Client: The target is the GIY-YIG domain of UvrABC system protein C from Jannaschia sp.: MSPGVYRMLDSQSRVLYVGKARALKRRVASYAKPSGHSPRIARMIRDTASMMFLTTRTETEALLLEQNLIKQLKPKFNV

The starting antibody Fv is: VH: QVQLQQSGPGLVKPSQTLSLTCTVAGGSVSSSTAAWSWIRQPAGKGLEWIGRIILFGITDYNPSLKSRVTISVDTSKNQFSLRLSSVTAEDTAVYYCARASGSTGLTPPLIAVWGKGTTVTVSS VL: AIRMTQSPSSLSASVGDRVTITCQASQDISRYLNWYQQKPGKAPKLLIYVASNLETGVPSRFSGSGFGTDFTFTISSLQPEDIATYYCQQDRDFPFTFGQGTKLEIK

Predicted starting complex, target first:
Amino acid sequence: MSPGVYRMLDSQSRVLYVGKARALKRRVASYAKPSGHSPRIARMIRDTASMMFLTTRTETEALLLEQNLIKQLKPKFNV
Amino acid sequence: QVQLQQSGPGLVKPSQTLSLTCTVAGGSVSSSTAAWSWIRQPAGKGLEWIGRIILFGITDYNPSLKSRVTISVDTSKNQFSLRLSSVTAEDTAVYYCARASGSTGLTPPLIAVWGKGTTVTVSS
Amino acid sequence: AIRMTQSPSSLSASVGDRVTITCQASQDISRYLNWYQQKPGKAPKLLIYVASNLETGVPSRFSGSGFGTDFTFTISSLQPEDIATYYCQQDRDFPFTFGQGTKLEIK
Repeated sequence: MSPGVYRMLDSQSRVLYVGKARALKRRVASYAKPSGHSPRIARMIRDTASMMFLTTRTETEALLLEQNLIKQLKPKFNV
Repeated sequence: QVQLQQSGPGLVKPSQTLSLTCTVAGGSVSSSTAAWSWIRQPAGKGLEWIGRIILFGITDYNPSLKSRVTISVDTSKNQFSLRLSSVTAEDTAVYYCARASGSTGLTPPLIAVWGKGTTVTVSS
Repeated sequence: AIRMTQSPSSLSASVGDRVTITCQASQDISRYLNWYQQKPGKAPKLLIYVASNLETGVPSRFSGSGFGTDFTFTISSLQPEDIATYYCQQDRDFPFTFGQGTKLEIK
């Protein structure tokens, strides 16, 4: 039940999305549902070929890391 | 490229626990996108999905078997396993391990890589 | 659980024939429907996913169509190597479920 940041990568290792979670396990479980995602989320999941994770000690650290990675990487599915 | 090698006993006595293991070659059992799955097929009958395990040890089990099923991963051996407790003759079947994924193991699974199957007989 | 019903249960056809197998879901599964081929003594092989997409390496004589609850699998020109049992399978919801199978034989 660790807080942290995750990246969703396509088949060419390009970063599609950066997200944070209070509990990485629960976030992964929600993406792993076979159906019931919005069209945008379903397309992101479909395009995802791998995920990478970084656990943090606190939710504040996860937020800051997420913000820095989004700024740096400008992922396709982040706003 | 991923290949699956099954192992485990072919004969199990009633009320005992069936234990099967599947070794992953050409890939990692820790894959962030794989759903490591078990499917069974009684002789002359159709296929029954038993369940799957994905990253972080997240499992989904067929409700018909959920009270008796445990699927687990051993990363040090690059293996995943099935335990089915309290077996009866109705559990006699060919058991397949499989790697499932669509574009990812996070979507509905395409069960594209199958082990060769292990025939398990439950008999006194 | 979503029940999958295949028709027919068995089928005999000649080489070159067009073969059609149907699959009906007990509730709407959109296009979350896959088709598998299983030859005797072998594991199932994925042929078609998302109702109509051919898996890599699958011959173009195989096709699928359908949406919602009614799905069709077709072999446009039956070949000797197509002797097998064919299964539909839904992956809309857990537990994933298979049809009872259609055994295809050559006359």

How does it sit?

Consultant: All structures and outcomes here are model predictions, and experiments might show something different. Numbering is sequential along each chain; HC and LC mark the heavy and light chains, and unmarked residues are the target's.

HC Leu55, HC Phe56 and HC Ile58 cover a patch around Val28 and Phe53, while HC Leu106 lies against Tyr31 and Met51. HC Ser32, HC Thr33 and HC Arg52 hydrogen-bond to the target backbone. The light chain meets the loop at Pro34 and Ser35.

Client: Trial 1 combines HC p.Ser32Ile and LC p.Arg92Glu. What happens?

Consultant: The serine touches Met51 and hydrogen-bonds to its backbone; the arginine's backbone bonds to Ser35. Predicted binding is weaker than for the parent, meaning the best design so far. No reliable pose emerges, and either substitution could be responsible.

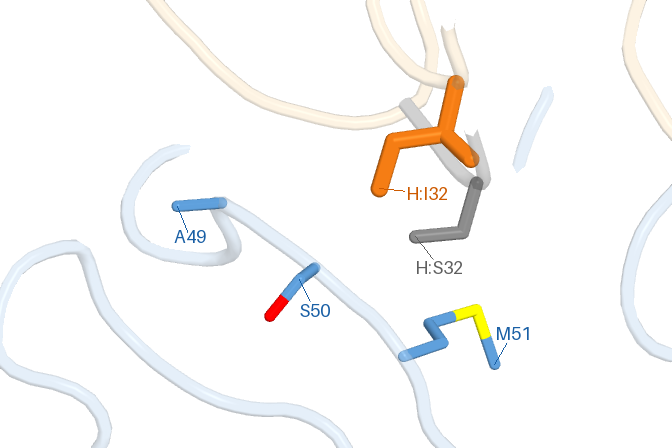
HC p.Ser32Ile beside Ala49, Ser50 and Met51, with the old side chain gray, the new one orange and target residues blue. In every panel, a dashed line is a polar contact in that particular model; the description keeps to bonds found in a majority of the models.

Client: What about LC p.Phe96Pro?

Consultant: The phenylalanine rests on Pro34. Computed binding goes down sharply. The variant's placement is uncertain, but proline probably cannot replace the ring's contact and may bend the binder's loop.

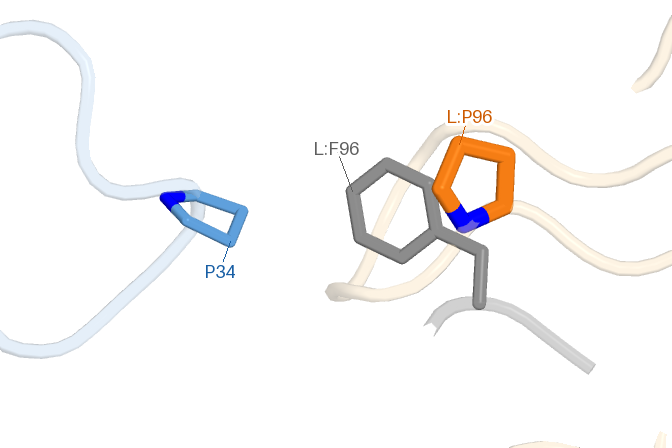
LC p.Phe96Pro beside Pro34.

Client: And HC p.Leu106Ile?

Consultant: The leucine contacts Tyr31 and Met51. Predicted affinity is essentially unchanged, and the parent stays. Isoleucine finds no consistent partner, and HC Thr33 stops packing against Ala49, so those contacts may contribute little.

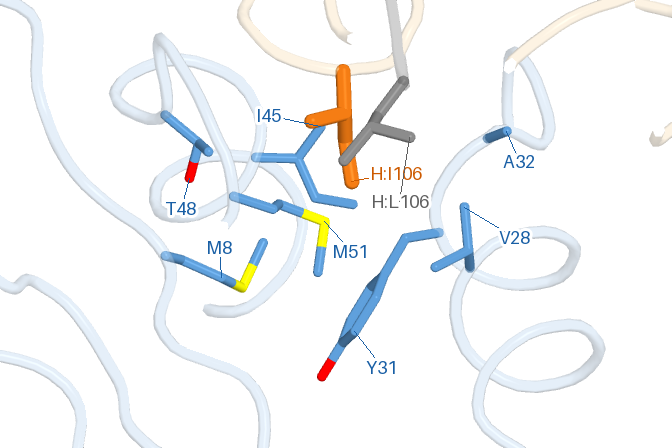
HC p.Leu106Ile near Tyr31, Ala32 and Met51.

Client: How do HC p.Ser32Thr and HC p.Leu55Arg fare together?

Consultant: The serine bonds to Met51, and the leucine lies against Val28 and Phe53. The pair is far inferior by the score, with no dependable pose. A charge on that nonpolar patch could be costly, though its effect is not isolated.

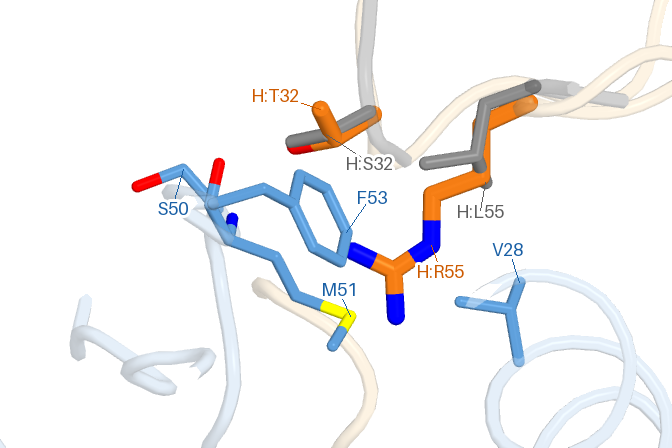
HC p.Leu55Arg and HC p.Ser32Thr overlaid on the parent's pose, with Val28, Met51 and Phe53.

Client: What does HC p.Leu106Asp do?

Consultant: It replaces the leucine touching Tyr31 and Met51, and is expected to hurt. The new contacts are uncertain; burying a carboxylate among those side chains is probably unfavorable.

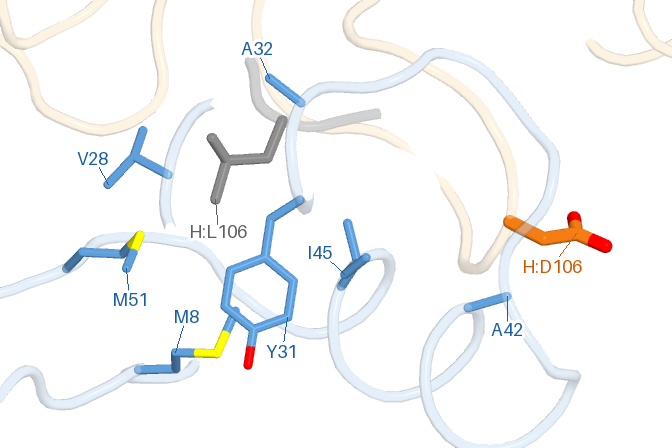
HC p.Leu106Asp on the parent's pose, near Tyr31 and Met51.

Client: And LC p.Arg92Ser?

Consultant: The arginine bonds to Ser35 through its own backbone. Computed binding holds about level, so the parent remains. Serine only grazes Pro34 and Ser35, and HC Ser32 loses its packing against Met51. The long, charged side chain appears dispensable.

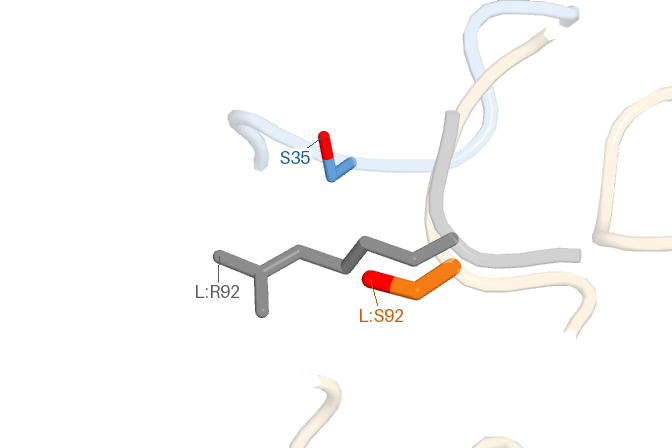
LC p.Arg92Ser beside Ser35.

Client: Trial 7 pairs HC p.Thr33Asn with HC p.Thr104Glu. The result?

Consultant: HC Thr33 contacts Ala49 and Ser50, bonding to the Ala49 backbone, while HC Thr104 just brushes Ile45. Predicted affinity decreases greatly. Without a trustworthy pose, a disturbed hydrogen bond and a poorly placed charge are both possible causes.

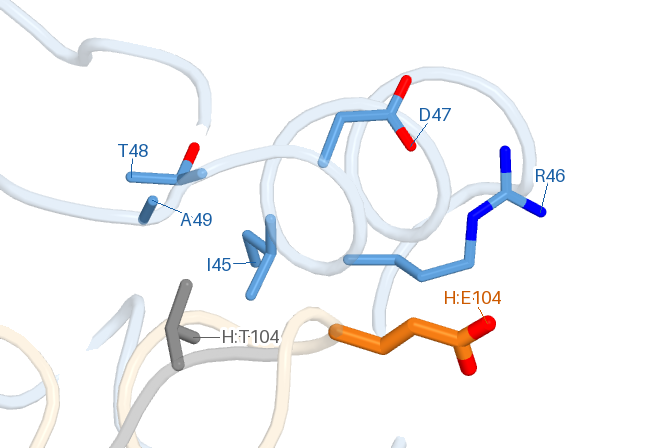
HC p.Thr104Glu on the parent's pose, near Ile45, Arg46 and Asp47.

Client: What about HC p.Arg52His?

Consultant: The arginine hydrogen-bonds to the backbone of Ala32. Predicted binding is much weaker. No clear arrangement emerges, but histidine is plausibly too short to make that bond.

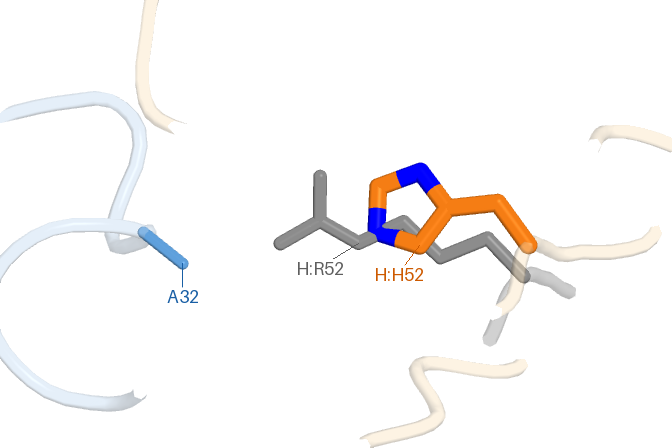
HC p.Arg52His beside Ala32.

Client: And HC p.Arg52Met?

Consultant: The same Ala32 bond is involved. This variant is far inferior by the score, and its pose is unresolved. Methionine is long but its side chain cannot donate a hydrogen bond, so the position seems to need both reach and a donor.

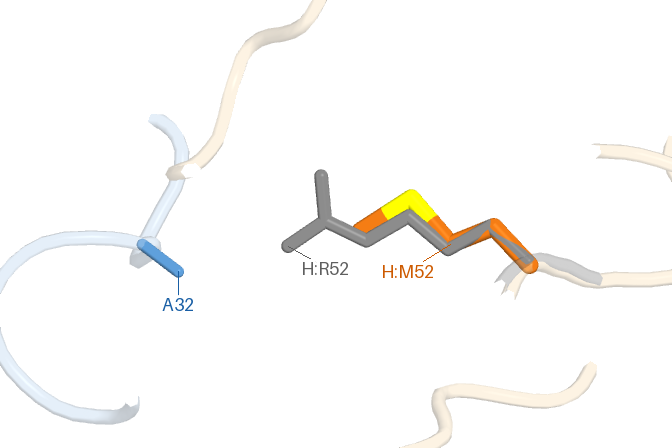
HC p.Arg52Met on the parent's pose, beside Ala32.

Client: What comes of HC p.Ser32Thr with HC p.Phe56Tyr?

Consultant: The serine holds Met51, and the phenylalanine nestles among Leu24, Lys25, Val28 and Phe53. Computed binding goes down, with no convincing pose. Either the added methyl or the added hydroxyl might crowd a close fit.

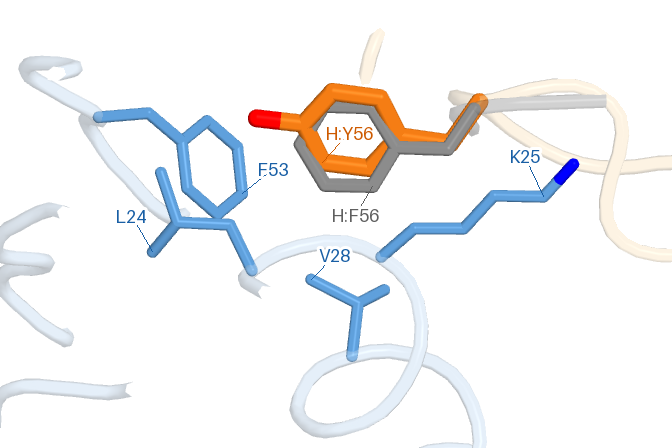
HC p.Phe56Tyr among Leu24, Lys25, Val28 and Phe53.

Client: And HC p.Leu55Ile?

Consultant: The leucine touches Val28 and Phe53. Predicted affinity increases, and this variant becomes the parent. Isoleucine contacts only Phe53, so the contacts do not explain the gain.

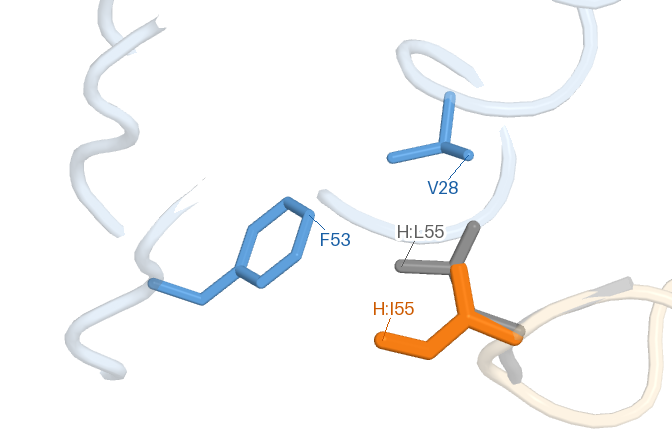
HC p.Leu55Ile beside Val28 and Phe53.

Client: Trial 12 combines HC p.Thr33Ile and HC p.Leu106Ile. How does it compare?

Consultant: In this parent, the threonine touches Ser50, and the leucine touches Tyr31 and Ala32. The pair is expected to hurt. HC Ile33 merely skims Ala49 and Ser50, and HC Ile106 keeps only Tyr31. Since HC p.Leu106Ile alone is neutral in the starting design, losing the threonine is the likelier cause, though the parents differ.

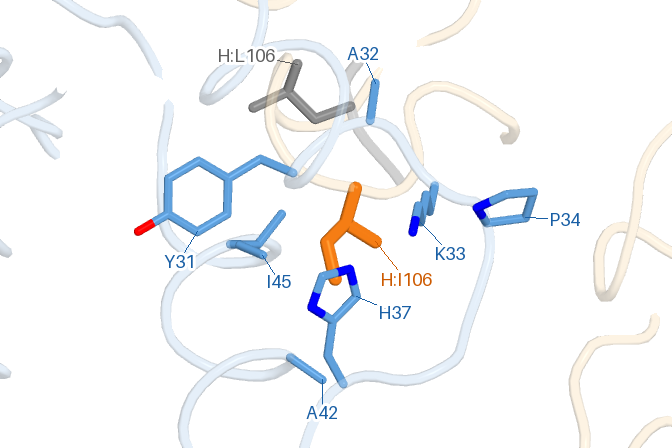
HC p.Leu106Ile near Tyr31, Ala32 and Pro34.

Client: What about HC p.Ser32Ala with HC p.Leu106Asp?

Consultant: The serine bonds to Met51; the leucine meets Tyr31 and Ala32. Computed binding goes down steeply, leaving the pose in doubt. Removing a bonding hydroxyl and burying a charge may both contribute.

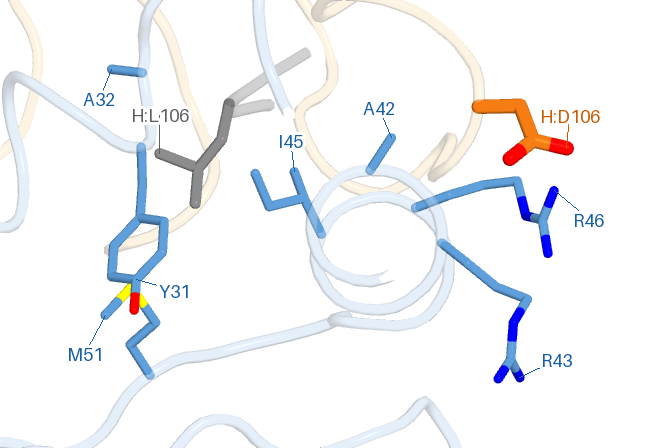
HC p.Leu106Asp on the parent's pose, near Tyr31, Ala32 and Met51.

Client: And LC p.Tyr32Ile?

Consultant: The tyrosine makes only glancing contact with Pro34 and Ser35. Predicted binding is far weaker, and the variant cannot be placed reliably. Such light contacts do not account for so large a loss.

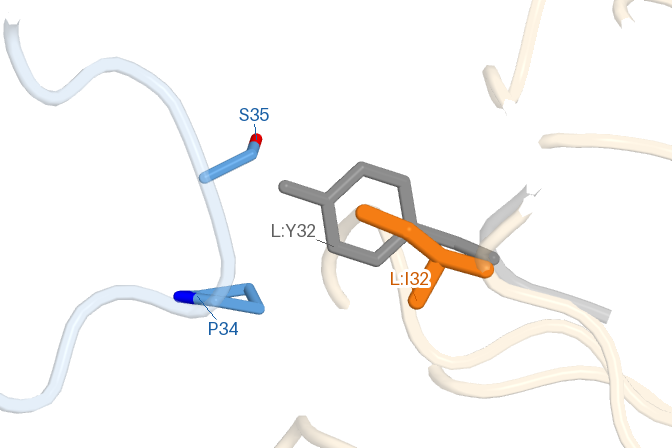
LC p.Tyr32Ile on the parent's pose, beside Pro34 and Ser35.

Client: How do HC p.Leu106Phe and LC p.Tyr32Ser fare?

Consultant: The leucine lies against Tyr31 and Ala32, while the tyrosine brushes Pro34 and Ser35. The pair is superior by the score, and both substitutions enter the parent. HC Phe106 keeps the leucine's partners and adds Val28, HC Thr33 regains its bond to the Ala49 backbone, and LC Ser32 has no lasting contact. Fuller packing by the ring is plausible, but this trial cannot divide the credit.

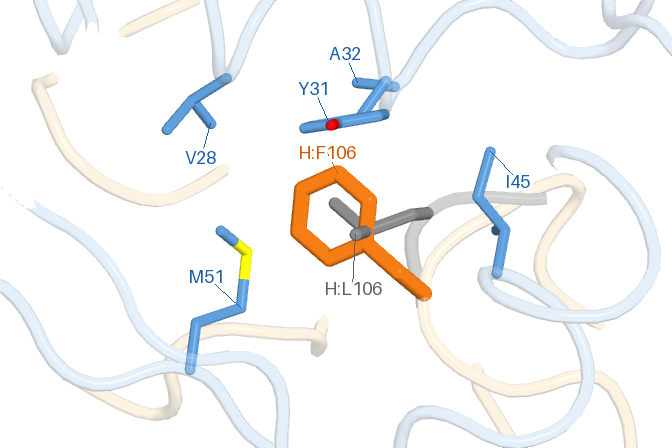
HC p.Leu106Phe near Val28, Tyr31 and Ala32.

Client: What happens with HC p.Phe56Ile and LC p.Asp93Tyr?

Consultant: The phenylalanine contacts Leu24, Lys25, Val28 and Phe53; the aspartate hydrogen-bonds to Ser35. Predicted affinity decreases substantially. Isoleucine misses Leu24, and tyrosine only grazes Pro34 and Ser35. HC Ser32 trades Met51 for Ser50, HC Ile55 picks up Met51, and the bonds to the Met51 and Ala49 backbones disappear. Together, the substitutions seem to shift the binder along the target's strand.

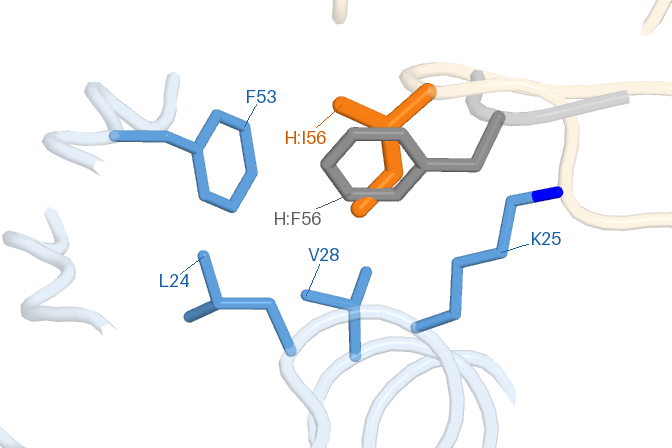
HC p.Phe56Ile among Leu24, Lys25, Val28 and Phe53.

Client: And HC p.Ser32Lys with HC p.Thr107Asp?

Consultant: The serine bonds to Met51, and the threonine rests against Ala32. This pair is expected to hurt badly. With no settled pose, I can only suggest that lysine is too bulky for the strand, or that aspartate is poorly accommodated near Ala32.

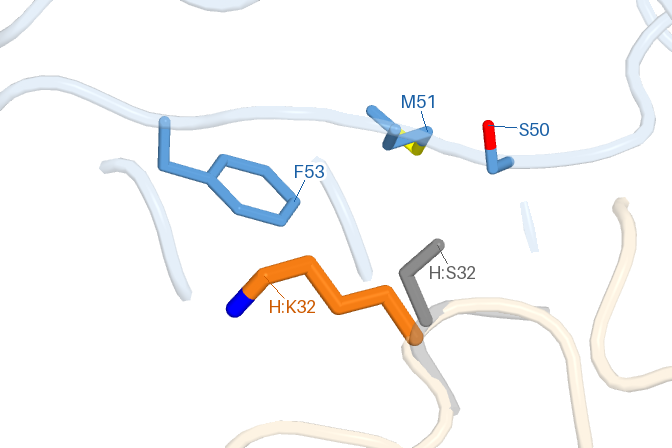
HC p.Ser32Lys on the parent's pose, near Ser50, Met51 and Phe53.

Client: What about HC p.Phe106Trp?

Consultant: The phenylalanine touches Val28, Tyr31 and Ala32. Predicted binding is stronger, and the substitution is kept. Tryptophan retains those partners and reaches Met51, probably because its larger ring spans the space between helix and strand.

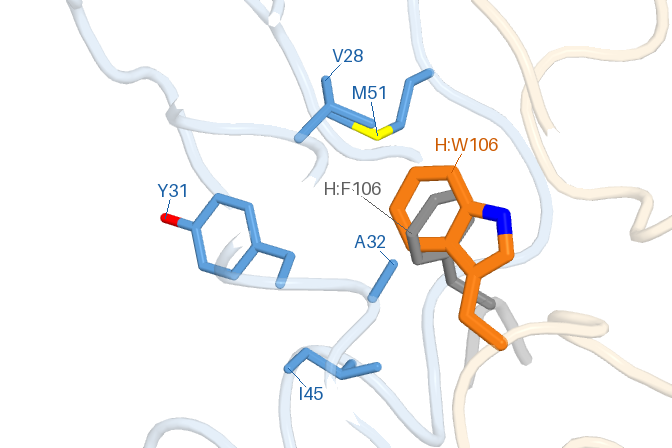
HC p.Phe106Trp near Val28, Tyr31, Ala32 and Met51.

Client: Which design is best overall?

Consultant: The one carrying HC p.Leu55Ile, HC p.Leu106Trp and LC p.Tyr32Ser. It is far superior to the start by the score, and its interface is modelled with confidence. Its sequence is: VH: QVQLQQSGPGLVKPSQTLSLTCTVAGGSVSSSTAAWSWIRQPAGKGLEWIGRIIIFGITDYNPSLKSRVTISVDTSKNQFSLRLSSVTAEDTAVYYCARASGSTGWTPPLIAVWGKGTTVTVSS VL: AIRMTQSPSSLSASVGDRVTITCQASQDISRSLNWYQQKPGKAPKLLIYVASNLETGVPSRFSGSGFGTDFTFTISSLQPEDIATYYCQQDRDFPFTFGQGTKLEIK

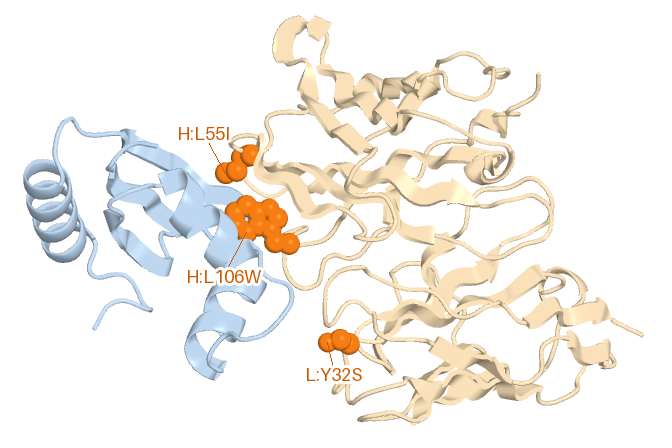
The whole final complex, with the target pale blue, the binder pale orange and side chains that differ from the start as orange spheres.

Client: What does this target want from a binder?

Consultant: The predictions favor hydrophobic cover for its helix and neighboring strand. That means a large aromatic at HC 106, with tryptophan the best tried, and isoleucine at HC 55 against Phe53, alongside the retained HC Phe56 and HC Ile58.

Around that core, they favor hydrogen bonds to the target backbone: small hydroxyl-bearing residues at HC 32 and HC 33 for Met51 and Ala49, and arginine at HC 52 for Ala32. In the final model HC Thr107 also bonds to the Lys33 backbone, LC Phe94 and LC Phe96 lie against Pro34, and LC Asp93 and the LC Arg92 backbone hold Ser35.

They argue against aspartate at HC 106, histidine or methionine at HC 52, proline at LC 96 and isoleucine at LC 32. Replacing HC Ser32, HC Thr33 or HC Phe56, or putting a charge at HC 55, also looks unfavorable, although that evidence comes only from paired substitutions.